# Mutations in a nanobody designed against a MarR family repressor

Target, the MarR family 2-MHQ and catechol resistance regulon transcriptional repressor from Bacillota: MQEDNYILIKMHRINSTIDRKTAHIAAQYGLTLGQFGVLEALYHAGDLTVGEVKEKILSTDGTIPVVVRNLVKCDLIRQRKDENDGRRHILSLTDKGREVIAKAYPENAVMIEQEMQVWNEEEKQTLVRLFKKFAR

Starting binder, a nanobody (VHH) of 120 residues: QVQLQESGGGLVQAGGSLRLSCAASGSISSFFMIGWYRQAPGKQRELVAHSDHRGITYYADSVKGRFTISRDNAKNTVYLQMNSLKPEDTAVYYCNAIVKGEEGYYASYWGQGTQVTVSS

Here is the predicted structure of the unmutated complex.
Amino acid sequence: MQEDNYILIKMHRINSTIDRKTAHIAAQYGLTLGQFGVLEALYHAGDLTVGEVKEKILSTDGTIPVVVRNLVKCDLIRQRKDENDGRRHILSLTDKGREVIAKAYPENAVMIEQEMQVWNEEEKQTLVRLFKKFAR
Amino acid sequence: QVQLQESGGGLVQAGGSLRLSCAASGSISSFFMIGWYRQAPGKQRELVAHSDHRGITYYADSVKGRFTISRDNAKNTVYLQMNSLKPEDTAVYYCNAIVKGEEGYYASYWGQGTQVTVSS
């Protein structure tokens, strides 16, 4: 169907628009888009392995190992070996990292809400129902 | 479904104080975040103060040292104590809660707002 390509293109454009606005907010706090994503994942979920962070991040402008290395260098996260598997590394927020993301995250959450105001509540509920059909 | 109701707004002279209250219909101890935003006419809504899921408080630079956010978990109420008020603090103040919803995504809830007017 002609609608299929339109839907796919529009989803990419919406995501790109949101990502640009998130990147702008992140930059106010000295963060790249990828750095914001890592900090946000840890802020919501607590300590995570590098693999778990990769699964949770929606978008990044760099590879996750590079983003993680730079965040450690800036003292925004710390890294330790997993006690049960020494080949895996666990990431946690430092106090400095927590202070930064606790300010940046709410500002980004407000931006997302503002962007989604193009839909009313009924339309948002319909979108959620339709997205659930696509699952995985 | 969280309902939030603000109260305590009003007219006050510069240098004065007000205490805003936000009563929640759910347990605020389970919220990911709860806090206060404000919106002046013709401006974007801005964060004033919030308390995150670990109980750590955060303040906008413009209000730091003058405003204090606090919780009463037993009453499911969050407060904003506003001291040394300035005309620039004039805005509608909104309570906001971020709560983990079904299927792992977060829901945001807003109160109706309470007007704060600071006269010179």

The site lay on the target's helices. In the starting model, the binder's CDR1 met target Y43, H44, Y105 and P106, while CDR2 lay around target R98, A102 and P106. CDR3 reached target H44, Y105 and K132, and the framework touched target K103, P106, V110 and E113. Residues are numbered sequentially along each chain, without an antibody numbering scheme.

Every structure and every verdict on binding here came from computation, not from experiment. Each mutant was made from, and compared with, the best design so far, called the baseline.

## F32H

Binder F32, in CDR1, rested against target Y43 and H44. With histidine in its place, the mutant ranked lower than the starting design. It could not be placed on the target with confidence, so there were no new contacts to read. A smaller, more polar ring may have covered these aromatic target residues less well.

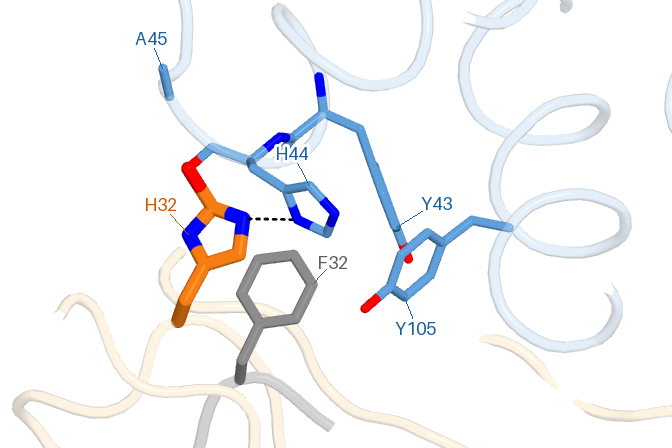
F32H beside target Y43, H44 and Y105, with the old side chain in gray, the new one in orange and the target's residues in blue. In every panel, a dashed line is a polar contact in that particular model; the text follows the consensus of the predictions, so the two can differ.

## I98R

In CDR3, binder I98 lay against target Y105 and was changed to arginine. The calculation strongly favored this mutation, and the mutant became the baseline. Binder R98 kept the contact with target Y105 and added a salt bridge to target E113. Arginine probably suited the spot because its hydrocarbon stem can lie along a ring while its positive tip reaches an acid beyond.

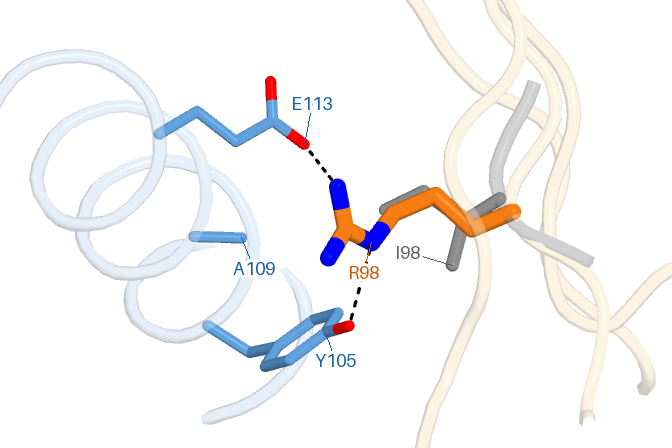
I98R with target Y105, A109 and E113.

## D52L

Binder D52, a CDR2 residue that only grazed target Y43, was replaced by leucine. This was predicted to be very harmful, and the aspartate stayed. No reliable pose emerged. The faint original contact did not explain so large a drop, although leucine would remove any chance of a side-chain hydrogen bond to the tyrosine.

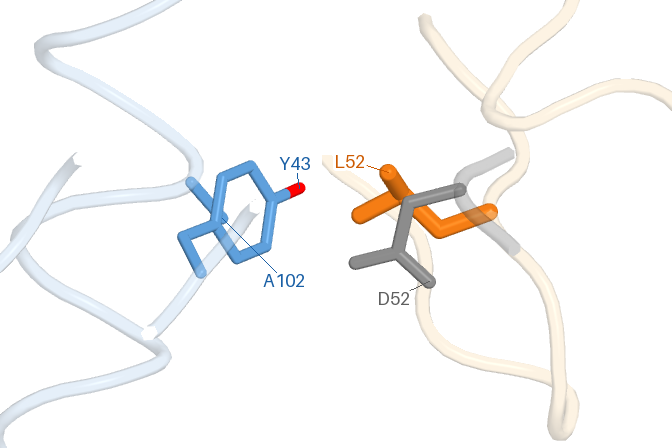
D52L, with the mutant laid onto the earlier design's pose, near target Y43 and A102.

## M33V

Binder M33, in CDR1, touched both Y43 and Y105 of the target. The valine mutant ranked lower and was set aside. Binder V33 made only glancing contact with either tyrosine, which suggested that a short, branched side chain lacked the reach to fill this space.

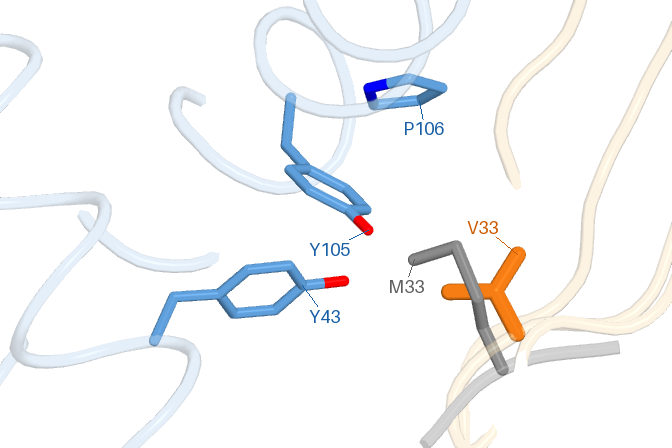
M33V among target Y43, Y105 and P106.

## F32S

Serine replaced binder F32, whose ring still sat against target Y43 and H44. The mutation was strongly disfavored by the calculation and was not kept. The modelled complex was too uncertain to interpret, but a small hydroxyl side chain was unlikely to make up for the broad surface of a ring.

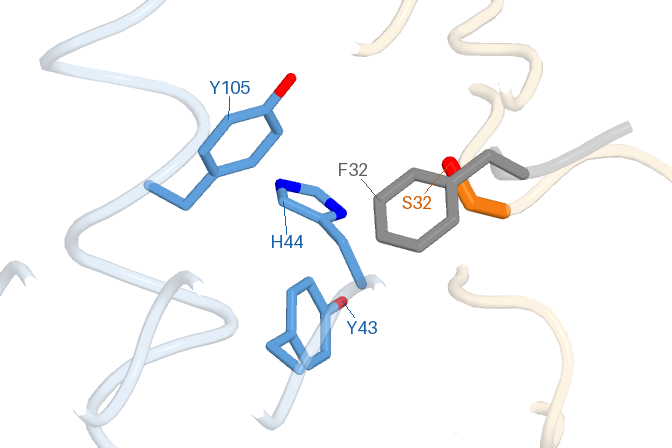
F32S near target Y43, H44 and Y105.

## Y106Q

Binder Y106, in CDR3, leaned on target H44 and was changed to glutamine. The mutation was predicted to be harmless but brought no clear gain, so the baseline kept its tyrosine. Binder Q106 touched and hydrogen-bonded to target H44 and Y105, and binder K100 also came against target H44. The new polar contacts may simply have offset the loss of the ring.

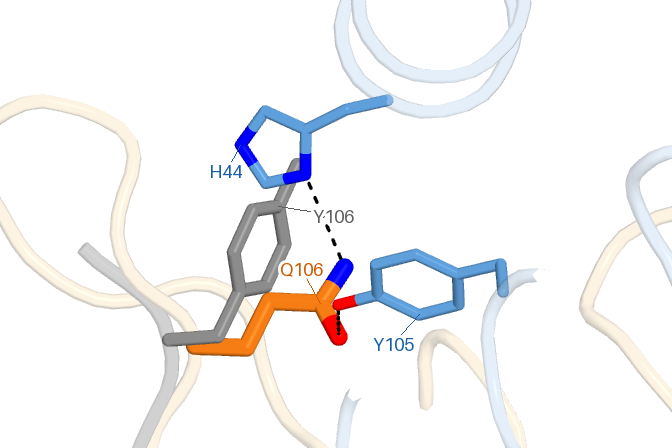
Y106Q with target H44 and Y105.

## E103D

Binder E103, also in CDR3, brushed target K132 and was shortened to aspartate. This mutant ranked about level with the baseline and was not carried forward. Binder D103 formed a salt bridge with target K132. Such a pair can be worth little when water competes for both charges, which may have been the case here.

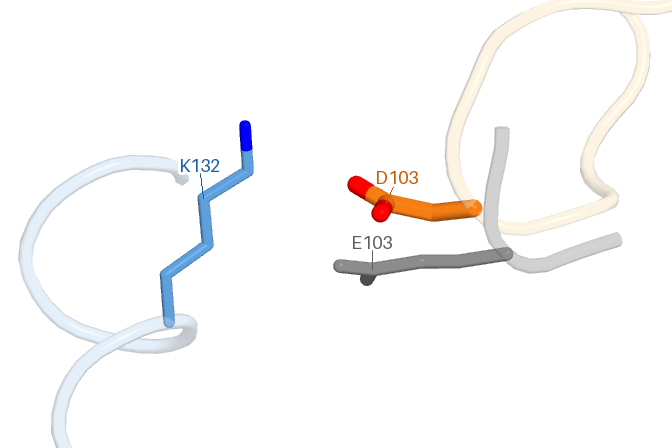
E103D next to target K132.

## R98F

Binder R98 lay along target Y105 and paired with target E113. Exchanging it for phenylalanine was predicted to be harmful, so arginine remained. Binder F98 touched target Y105, P106 and A109, but the salt bridge was gone, and framework residue L47 of the binder lost its contact with target P106. The added nonpolar contact apparently did not repay those losses.

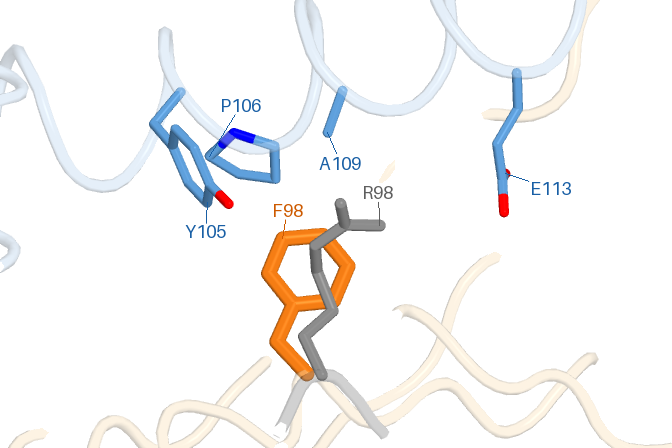
R98F with target Y105, P106, A109 and E113.

## Y58H

In the baseline model, binder Y58 of CDR2 rested on target K103. Histidine at this position left the ranking essentially unchanged, and tyrosine was retained. Binder H58 touched target A102 instead, so a smaller ring seemed able to find a comparable seat on the same helix.

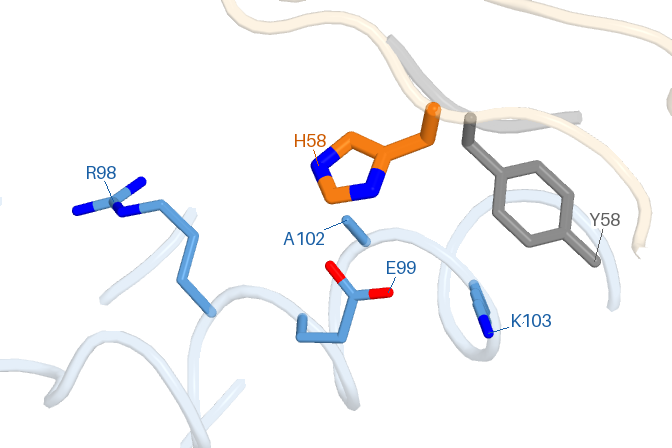
Y58H beside target R98, E99, A102 and K103.

## F32G

Mutating binder F32 to glycine removed the side chain that met target Y43 and H44. The mutant ranked far lower and was dropped. As with serine, no dependable placement was found. Together, these results pointed to a need for the ring, though glycine may also have loosened CDR1.

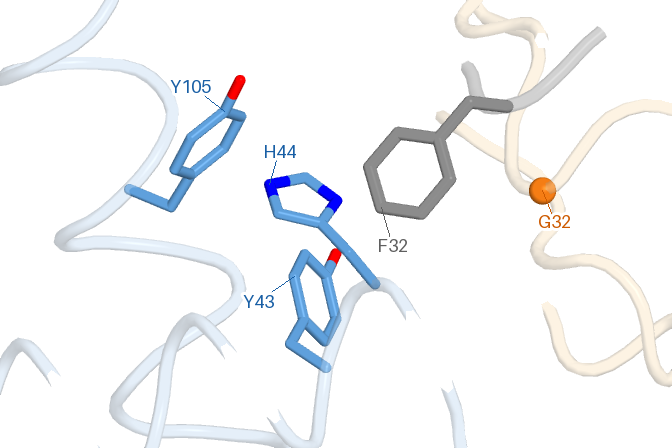
F32G with target Y43, H44 and Y105.

## M33W

Tryptophan replaced binder M33, which lay against target Y43 and Y105. The calculation disfavored this by a wide margin, and methionine stayed. With no trustworthy pose, the cause could only be inferred: a broad, rigid indole may not have fitted by the target's tyrosines. Since valine had also ranked lower, the position seemed to call for a side chain both long and slender.

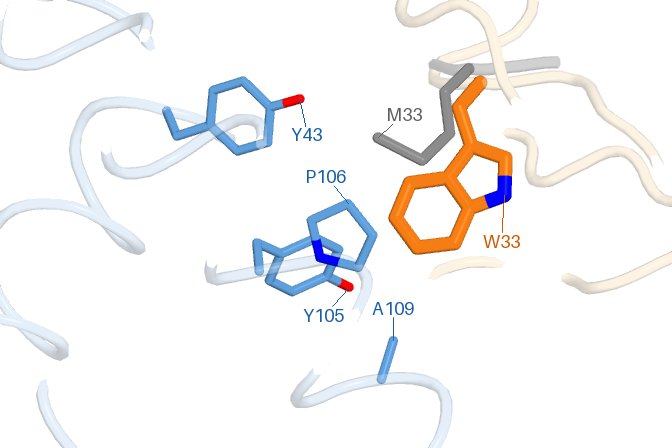
M33W among target Y43, Y105, P106 and A109.

## R98Y

Binder R98, with its contact to target Y105 and its salt bridge to target E113, was changed to tyrosine. The mutant ranked below the baseline and was not kept. Binder Y98 touched target A109 and hydrogen-bonded to target E113, but no longer lay on target Y105. A neutral hydrogen bond appeared to be an incomplete substitute for the charge pair, in keeping with the phenylalanine result.

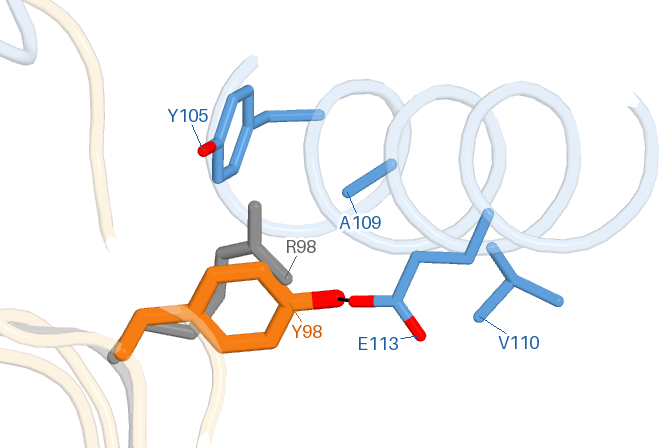
R98Y near target Y105, A109, V110 and E113.

## F32Y

Tyrosine added a hydroxyl to the ring of binder F32, the CDR1 residue against target Y43 and H44. The mutation was predicted to be helpful, making F32Y/I98R the baseline. Binder Y32 stayed against target H44 and now hydrogen-bonded to it, although the contact with target Y43 was no longer seen.

Contacts also appeared elsewhere. Binder Y58 met target E99, binder Y59 made a backbone hydrogen bond to target K103, and binder K64 formed a salt bridge with target E99. The gain probably came from keeping the ring while adding a polar partner for the histidine, perhaps helped by a shift in how the whole nanobody sat.

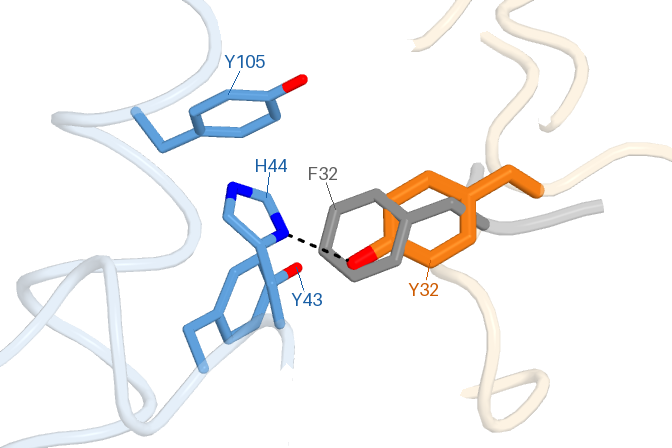
F32Y beside target Y43, H44 and Y105.

## G101K

Binder G101, in CDR3, had no consistent contact with the target and was changed to lysine. This mutant ranked higher, and the mutation joined the baseline. Binder K101 had no consistent target contact either, while over in CDR2, binder R54 gained a hydrogen bond to the backbone of target Y43. The lysine's own contacts did not explain the result; an indirect effect on loop shape or overall charge was possible.

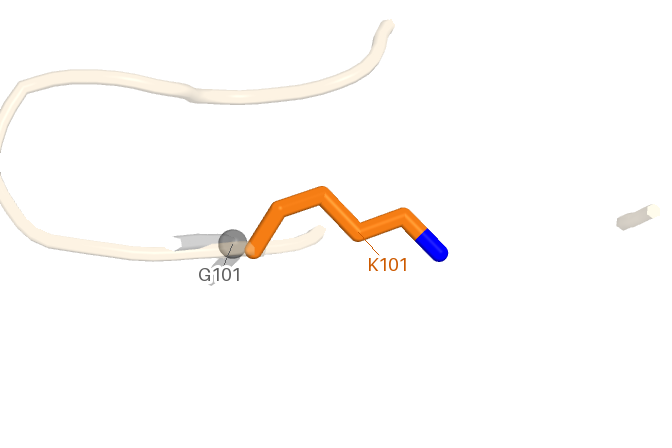
G101K, with no target residue close enough to be drawn.

## Y58W

Binder Y58, now lying against target E99 and A102, was replaced by tryptophan. The mutation was predicted to do substantial harm and was discarded. The binder's position on the target became uncertain. Given that histidine had been tolerated on an earlier baseline, the larger double ring may have been too bulky for this stretch of helix.

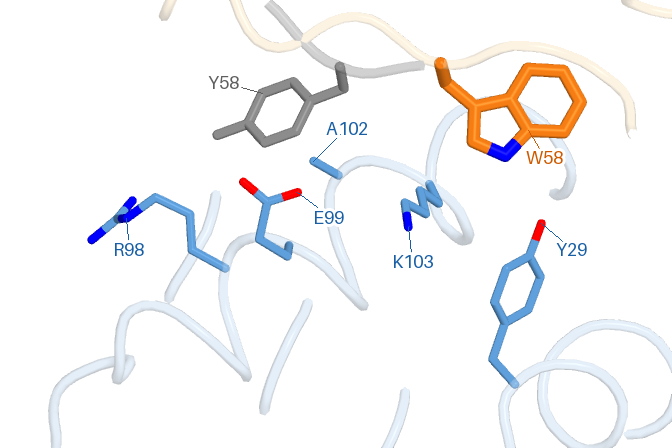
Y58W with target Y29, R98, E99, A102 and K103.

## Y32W

Binder Y32, which touched and hydrogen-bonded to target H44, was changed to tryptophan. The calculation disfavored the mutant, so tyrosine stayed. Binder W32 lay against target Y43 and H44 without that hydrogen bond. Binder M33 gained a contact with target P106, and binder Y106 a hydrogen bond to target H44. However, binder D52 lost a hydrogen bond that it made to target Y43 in the baseline, and binder R54 lost its bond to that residue's backbone. The larger ring seemed to preserve packing at the expense of these polar contacts.

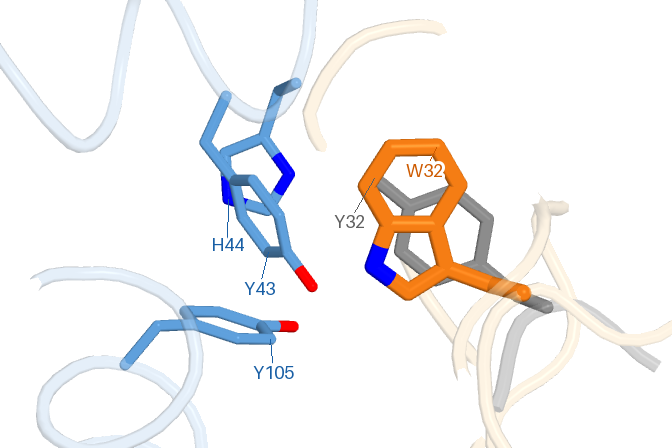
Y32W near target Y43, H44 and Y105.

## F32Y/I98R/G101K

The best design overall had this sequence: QVQLQESGGGLVQAGGSLRLSCAASGSISSFYMIGWYRQAPGKQRELVAHSDHRGITYYADSVKGRFTISRDNAKNTVYLQMNSLKPEDTAVYYCNARVKKEEGYYASYWGQGTQVTVSS

It carried F32Y/I98R/G101K and ranked far higher than the starting design. Its interface was predicted with moderate confidence.

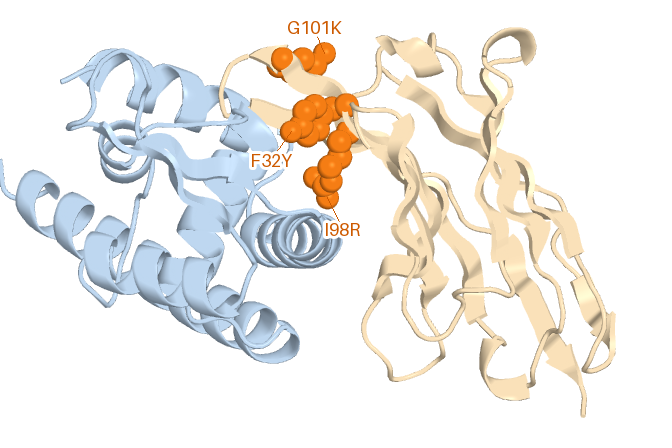
The whole final complex, with the target in pale blue, the binder in pale orange and the side chains changed by F32Y/I98R/G101K as orange spheres.

## What the predictions favored against this target

Around target Y43, H44 and Y105, the predictions favored closely fitted packing supported by hydrogen bonds. Binder position 32 did best with tyrosine, which offered target H44 both a ring and a hydrogen bond. Position 33 preferred the long, flexible methionine against the target's tyrosines. Position 52 preferred aspartate to leucine, and in the final model that aspartate hydrogen-bonded to target Y43.

Opposite target E113, the predictions favored a long, positive side chain, with arginine at binder position 98 ranking above isoleucine, phenylalanine and tyrosine. Binder S108 and W110 hydrogen-bonded to the same glutamate in the final model, and binder D61 and K64 paired with target K103 and E99, respectively, but these positions were not mutated. Binder position 58 accepted a single ring, either tyrosine or histidine. Lysine was preferred to glycine at binder position 101, for reasons that remained unclear.

Extra modelled contacts were not enough on their own, as binder Y106Q and E103D showed. The binder changes that the predictions advised against were histidine and especially a tiny side chain at 32, valine at 33, leucine at 52, an uncharged replacement for the arginine at 98, and tryptophan at 32, 33 or 58.